Side-chain swaps in a minibinder against a Paenibacillus NUDIX protein

The target is a NUDIX domain-containing protein from Paenibacillus.

Target sequence: MGGGASRMEVHFRHIARAVIVHENKILIARLKGAHAFLPGGGVEPGEGAQQALQRELYEELGVVCAVHRFMGVLETHRIDEKGVLQHEISHLFEVSSEQLTSFAHPRSQEDHLDFHWIDLNTDQIKRHDVLPRMMQEHLVRLVAERDCVWMSTFTPT

Starting binder sequence: MRDSKRYRRFLKFAEQFPPDFQEVLKKFGKRVTHVIDNGWPVDFEKFERLFLSVVKEIEDEEKRKEYLKLYEKNRKRFQDVLFKD

Folding the sequences together gives this model.
Amino acid sequence: MGGGASRMEVHFRHIARAVIVHENKILIARLKGAHAFLPGGGVEPGEGAQQALQRELYEELGVVCAVHRFMGVLETHRIDEKGVLQHEISHLFEVSSEQLTSFAHPRSQEDHLDFHWIDLNTDQIKRHDVLPRMMQEHLVRLVAERDCVWMSTFTPT
Amino acid sequence: MRDSKRYRRFLKFAEQFPPDFQEVLKKFGKRVTHVIDNGWPVDFEKFERLFLSVVKEIEDEEKRKEYLKLYEKNRKRFQDVLFKD
């Protein structure tokens, strides 16, 4: 990477997120004391997004999952207080697991995380602060309409 | 992945505190570094809320008060170590 972009430090992340829905509830991960997000995590170099999801869900929940429909992509960016560009590309997939078929909250394998089923509606998604916030307005429709959606902070309209 | 450089640096810093408080700091540091490493903002209020989320898991009220005092006394130092870089 050359030139002027090097004067602004960039932190780039490629993310895979699981949309896990069961009887109108969606599974979320919650950082204890803070906010929520869809289960999943960073895609590692040399790894596909689907494989990253399977690895992350096994690490976080100890479950074997099936990755189904590609649901869309979310591009987010912001410049943080240190002037670093935080640039994230997230791929969203419909995911299921035979080990996630009860409404008992799944046990986390990571102390800093809890996992909860919440009602799949925009008010609950906002109330739990499911990040990134851009996704909050779209998630219910994305599930219900089964369209493949592109969301980006680079093109806000 | 598992333990970021930021988190490992904080754990080494935490070794100077009593062992029971070190356990609190391990959980606190993990939650803070999770936010930072995922590129989410951490203002003063969120930083404190993350600490309180660990302390509220402790049933012994006297221990909670003790750890809160240690946090207040050392908050700036925790911030300096965790936000370095």

Every structure here is computed, and each verdict on binding comes from those predictions, not from measurement.

Lys26Arg+Val35Leu makes the starting design more likely to bind, by the model. In the binder's second helix, Lys26 has no steady partner, whereas Arg26 forms a salt bridge with target Asp111. Val35 only grazes the target's Leu31 and His35, while the longer leucine packs against its Leu31 and Ala34. Either swap could outweigh the loss of binder Lys46's hydrogen bond to His35. This mutant becomes the template, the design on which further swaps are made.

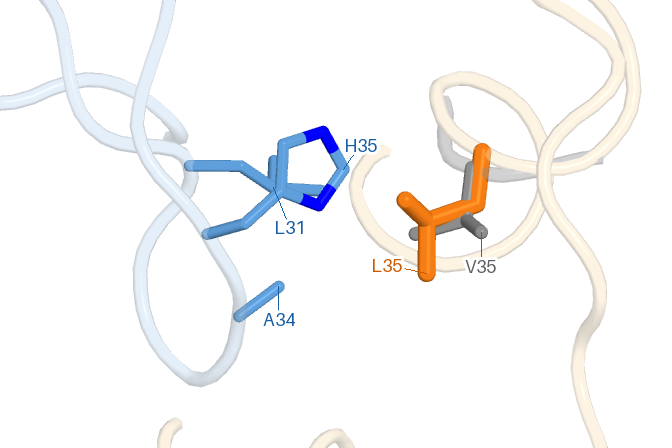
Val35Leu beside target Leu31, Ala34 and His35, with the old side chain gray, the new one orange and target residues blue. These views use one predicted model apiece and draw its polar contacts as dashes; the text counts only contacts that most of the models share.

Lys30Glu+Glu57His is predicted to be severely damaging. In the template, Lys30 rests against target His112, and Glu57, in the third helix, pairs with target Lys32. The mutant has no reliable docked arrangement. Reversing one charge and removing the other may both hurt, and the template stands.

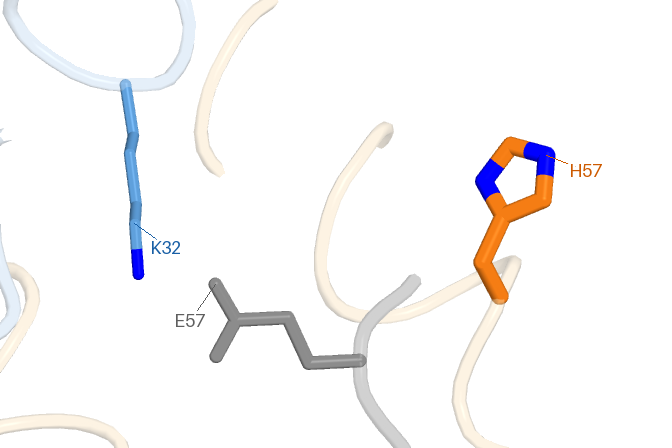
Glu57His near target Lys32, with the mutant overlaid on the template's pose.

Thr33Ser+Phe47Tyr is predicted to be advantageous. Neither position, in the second and third helices respectively, touches the target steadily before or after, and binder Leu35 loses its packing on target Ala34. The contacts do not explain the gain. Both swaps enter the template.

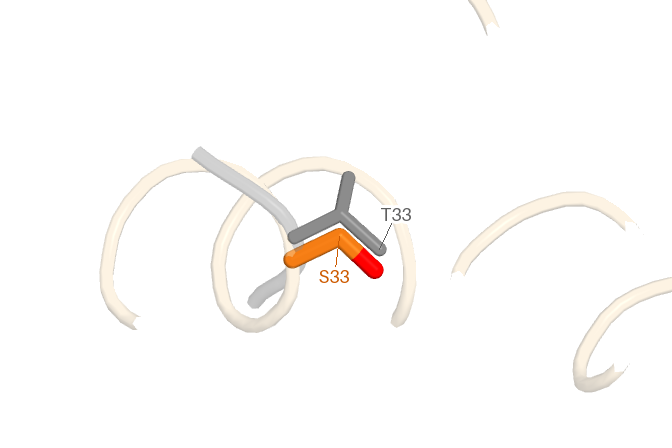
Thr33Ser, with no target residue close enough to draw.

With His34Phe, the binder is more likely to bind, by the model. From the second helix, histidine already lies against the target's Leu31, Phe37 and His112. Phenylalanine keeps these partners and also reaches Leu113, although binder Arg31 stops packing on His112. A nonpolar ring probably suits this largely hydrophobic patch better than a polar one. The swap is carried forward.

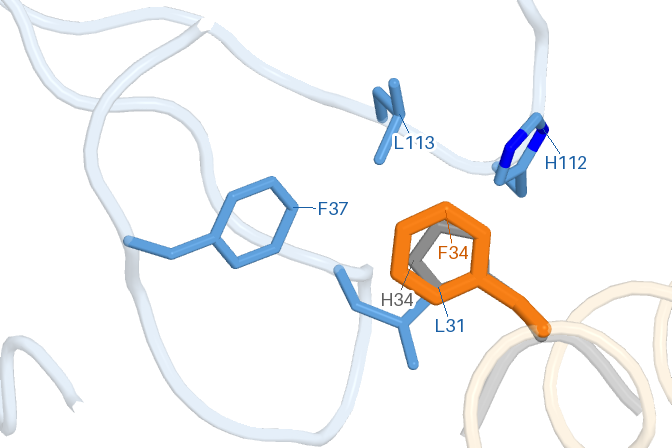
His34Phe among target Leu31, Phe37, His112 and Leu113.

Leu35Tyr+Trp40Phe leaves the binder far less likely to bind, by the model, and is discarded. Template Leu35 packs on target Leu31, while Trp40, in the loop after the second helix, lies against the target's His35, Leu131 and Pro132. No convincing complex emerges for the mutant. Tyrosine may crowd the first site, or phenylalanine may cover too little of the second.

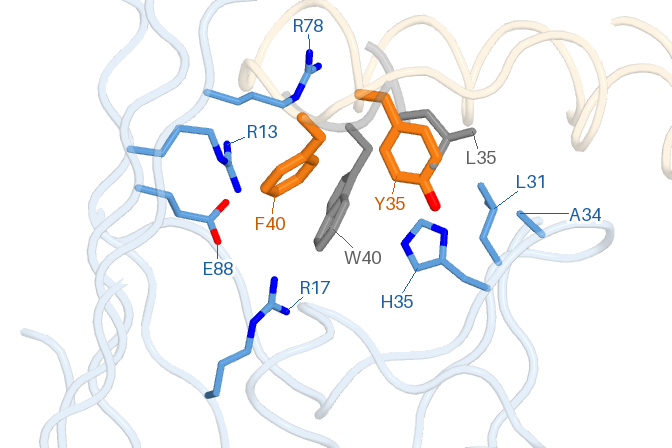
Leu35Tyr+Trp40Phe overlaid on the template's pose, near target residues including Leu31, His35 and Arg78.

For Leu35Ala+Asn38Tyr, the prediction is heavy damage. Alanine scarcely reaches target Leu31. At the end of the second helix, Tyr38 still packs on target Arg13, but trades asparagine's hydrogen bond to that residue for one to Arg17. Binder Arg31 regains target His112, while the binder's Trp40 and Pro41 lose their packing on Pro132 and Arg78 respectively. Either swap might unsettle that loop, and neither is kept.

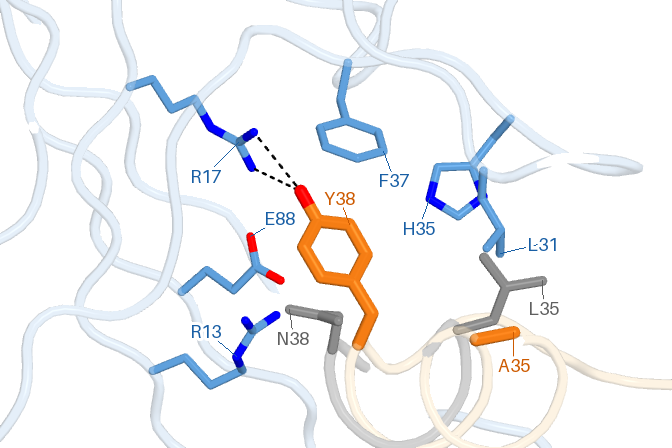
Leu35Ala+Asn38Tyr with target residues including Arg13, Arg17 and Leu31.

Met1Tyr+Lys27His is also predicted to be strongly damaging. Met1, at the binder's tip, only brushes the target's Glu56, Glu59 and Glu110, and Lys27, in the second helix, brushes Asp111. Such light contacts do not explain why the mutant cannot be placed with confidence, though losing a positive charge near an aspartate could contribute. The template is unchanged.

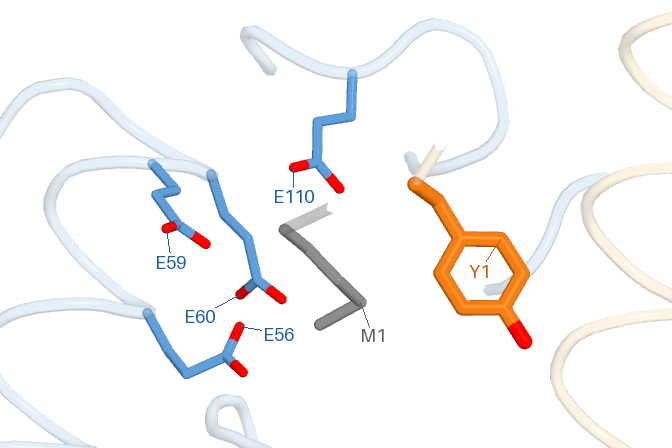
Met1Tyr overlaid on the template's pose, near target Glu56, Glu59, Glu60 and Glu110.

Trp40Phe+Pro41Lys makes binding much less likely, by the model, and is dropped. The template's loop lays Trp40 on the target's His35, Leu131 and Pro132, and Pro41 on Arg78. The mutant finds no dependable pose. Besides shrinking the aromatic ring, it replaces a rigid proline with a flexible, positive residue next to an arginine. Trp40Phe has now appeared in two damaging mutants, but never alone.

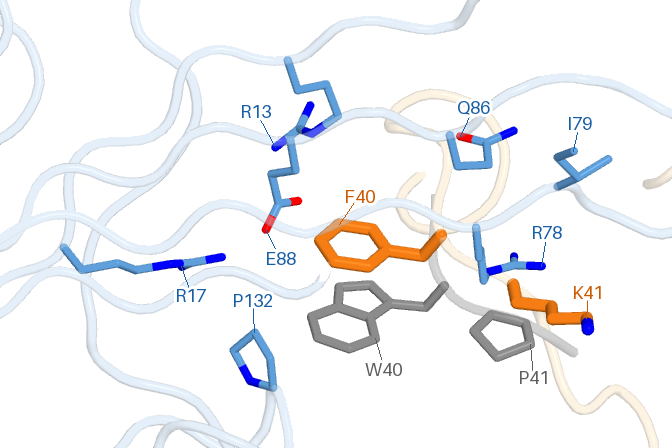
Trp40Phe+Pro41Lys overlaid on the template's pose, near target residues including Arg78 and Pro132.

Ser53Asp is predicted to be damaging, though less drastically. In the third helix, serine sits at the edge of the target's Lys32 and Gly33. Aspartate packs on Gly33, but binder Glu57 loses its salt bridge to Lys32. A second acid one helical turn away may disturb that pairing, so an attractive-looking charge does not help. Serine stays.

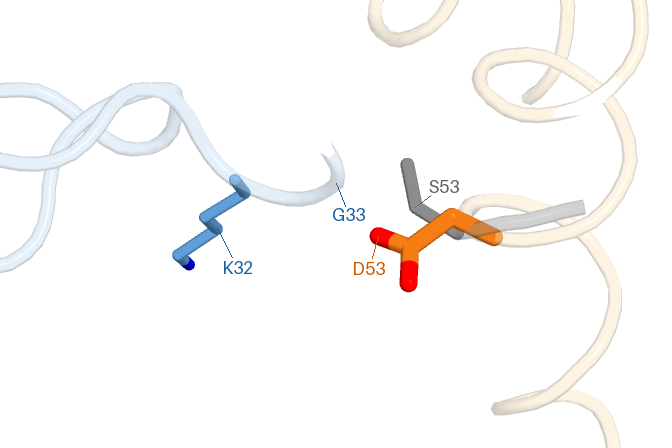
Ser53Asp beside target Lys32 and Gly33.

Asn38Phe+Arg49Gln is predicted to be tolerated, with no clear gain or loss. Phe38 hydrogen-bonds to target Arg13 through its backbone and packs on Ile15 instead of Arg13. In the third helix, Gln49 gives up arginine's hydrogen bond to the backbone of target Gly33, while elsewhere binder Phe83 gains packing on target Lys82. Position 38 can apparently hold a ring, at least in this combination. The template stays as it is.

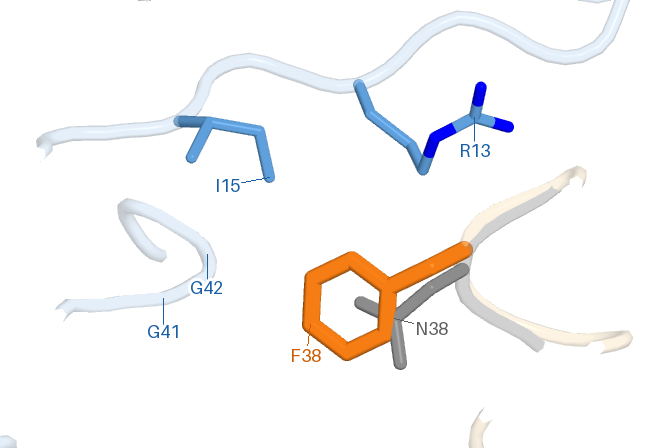
Asn38Phe with target Arg13, Ile15, Gly41 and Gly42.

Arg31His+Ser53Arg is far less likely to bind, by the model, and is set aside. Template Arg31, in the second helix, packs along the target's Leu31 and Lys32 and forms a salt bridge with Asp111, despite the like charge on Lys32. The mutant has no trustworthy pose. Histidine probably lacks the reach and charge for that bridge, and Arg53 would bring a bulky positive group toward Lys32.

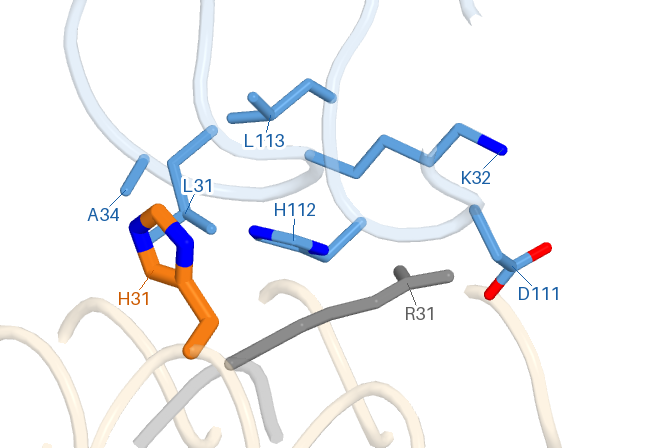
Arg31His overlaid on the template's pose, near target residues including Leu31, Lys32 and Asp111.

The model predicts severe damage from Arg31Tyr+Asn38Gln, so neither swap is retained. The mutant yields no credible complex. Tyrosine cannot reproduce the salt bridge to target Asp111, and the longer glutamine may misplace the hydrogen bond to target Arg13. Since position 38 has accepted phenylalanine, losing Arg31 is the likelier cause, although this is an inference.

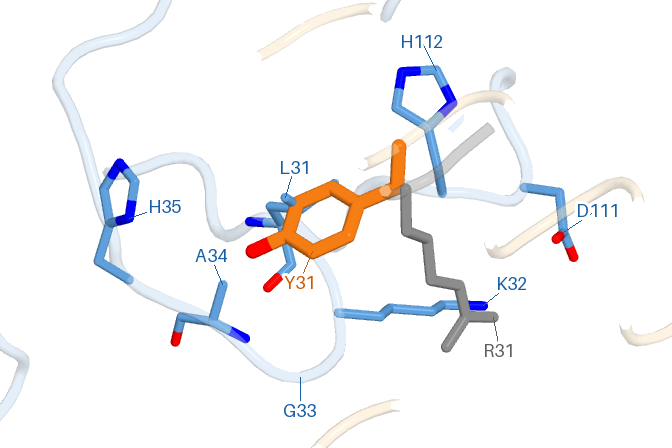
Arg31Tyr overlaid on the template's pose, near target residues including Leu31, Lys32, Asp111 and His112.

Phe34Asn+Glu57Gln is predicted to be highly damaging and is not kept. A small polar amide replaces the ring nestled against the target's Leu31, Phe37, His112 and Leu113, and the acid paired with target Lys32 becomes neutral. With no reliable pose, and both packing and charge altered, the blame cannot be divided.

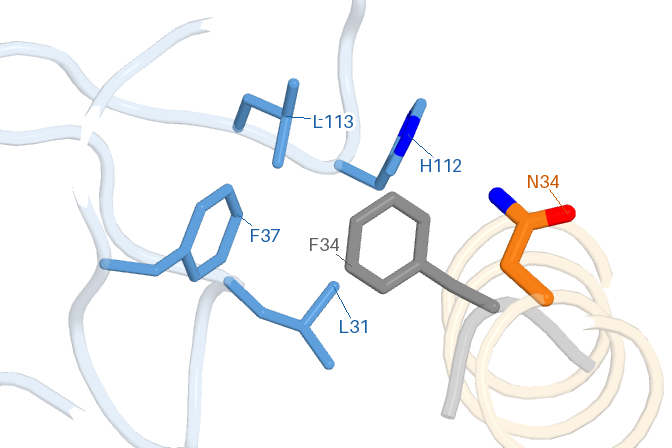
Phe34Asn overlaid on the template's pose, among target Leu31, Phe37, His112 and Leu113.

Arg49Gln alone leaves the binder about as likely to bind, by the model. The hydrogen bond to target Gly33 fades to a light touch, and binder Asp85 loses its salt bridge to target Lys82. Meanwhile the binder's Arg31 and Phe83 gain packing on His112 and Lys82 respectively, and Asn38 adds a backbone hydrogen bond to target Arg13. Arg49's bond therefore seems dispensable, but the swap offers no advantage and is not adopted.

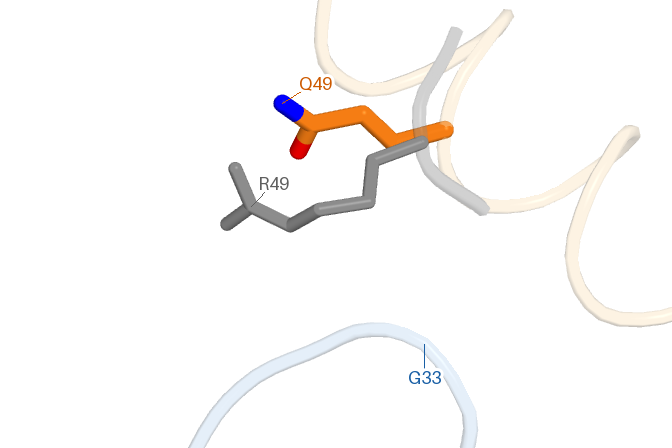
Arg49Gln next to target Gly33.

With Glu57Phe, binding becomes far less likely, by the model. Glutamate pairs with target Lys32, even with the like-charged Asp111 nearby, and the mutant cannot be docked convincingly. This single swap shows that the position matters, consistent with the paired swaps to histidine and glutamine. The lost charge is a plausible cause, perhaps compounded by the ring's bulk. Glu57 remains.

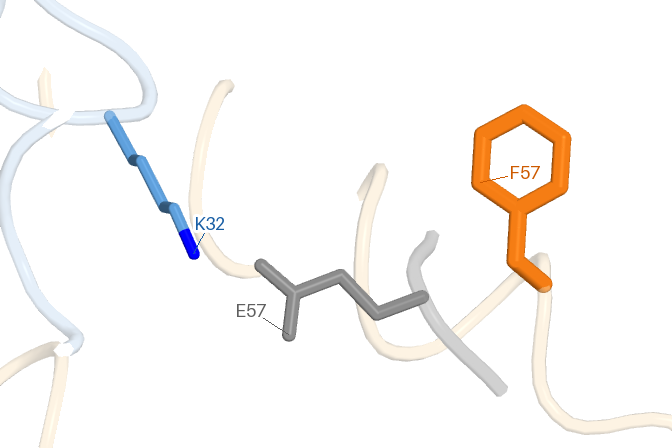
Glu57Phe near target Lys32, with the mutant overlaid on the template's pose.

Arg31Gln+Leu35Thr is predicted to do major damage and is discarded. Glutamine lacks the charge that pairs with target Asp111, and threonine is shorter and more polar than the leucine against target Leu31. No dependable complex results. Both positions lean on Leu31 in the template, so either swap could weaken that patch.

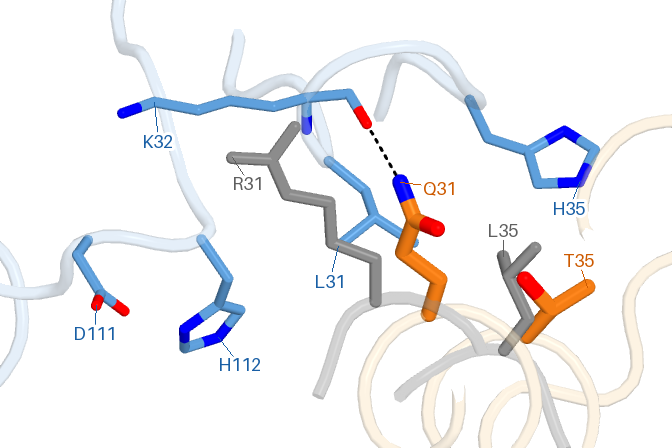
Arg31Gln+Leu35Thr with target Leu31, Lys32, His35, Asp111 and His112.

Lys30Leu makes the binder much less likely to bind, by the model. Leucine still packs on target His112, yet binder Trp40 loses target Pro132 and binder Glu57 loses its bridge to target Lys32. The local contacts do not account for this. Lysine's charge may help position the helix near target Asp111, which would also fit the Lys30Glu mutant. Lysine is retained.

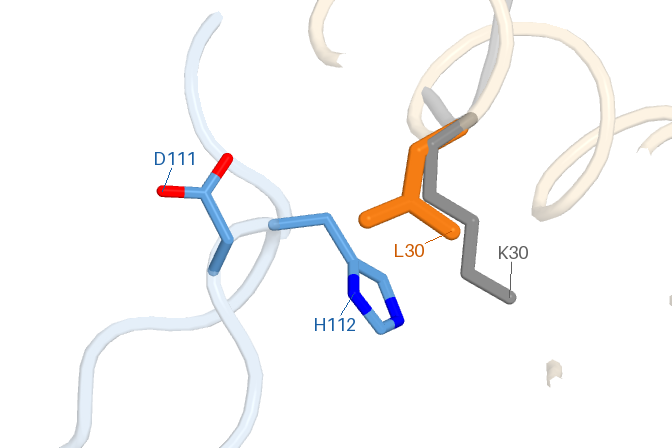
Lys30Leu beside target Asp111 and His112.

The best design is thus the template carrying Lys26Arg+Thr33Ser+His34Phe+Val35Leu+Phe47Tyr. It is far more likely to bind than the starting design, by the model, and its interface is predicted with confidence.

Final binder sequence: MRDSKRYRRFLKFAEQFPPDFQEVLRKFGKRVSFLIDNGWPVDFEKYERLFLSVVKEIEDEEKRKEYLKLYEKNRKRFQDVLFKD

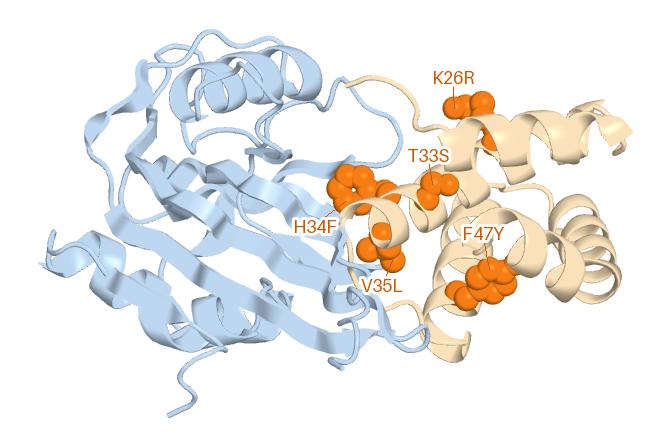
The final complex, with the target pale blue, the binder pale orange and side chains that differ from the start as orange spheres.

The predictions favor a binder whose second helix covers the target's Leu31, Phe37, His112 and Leu113, with a nonpolar ring at position 34 and leucine beside it at 35. Around that core they favor Lys30 against target His112, Arg31 paired with target Asp111, and Glu57 paired with target Lys32. The support is most direct for Phe34, Lys30 and Glu57, each tested by a single swap. Arg31 and Leu35 rest on paired swaps, and Arg26's early salt bridge is not among the final contacts.

The binder's loop is best left intact, with Gly39 hydrogen-bonding through its backbone to target Arg78, Pro41 packing on the same residue, and Trp40 covering the target's His35, Leu131 and Pro132. Positions 38 and 49 appear more forgiving. The predictions argue against removing the charges at 30, 31 or 57, putting small polar groups in the hydrophobic core, and replacing Ser53 with a charged residue beside target Lys32.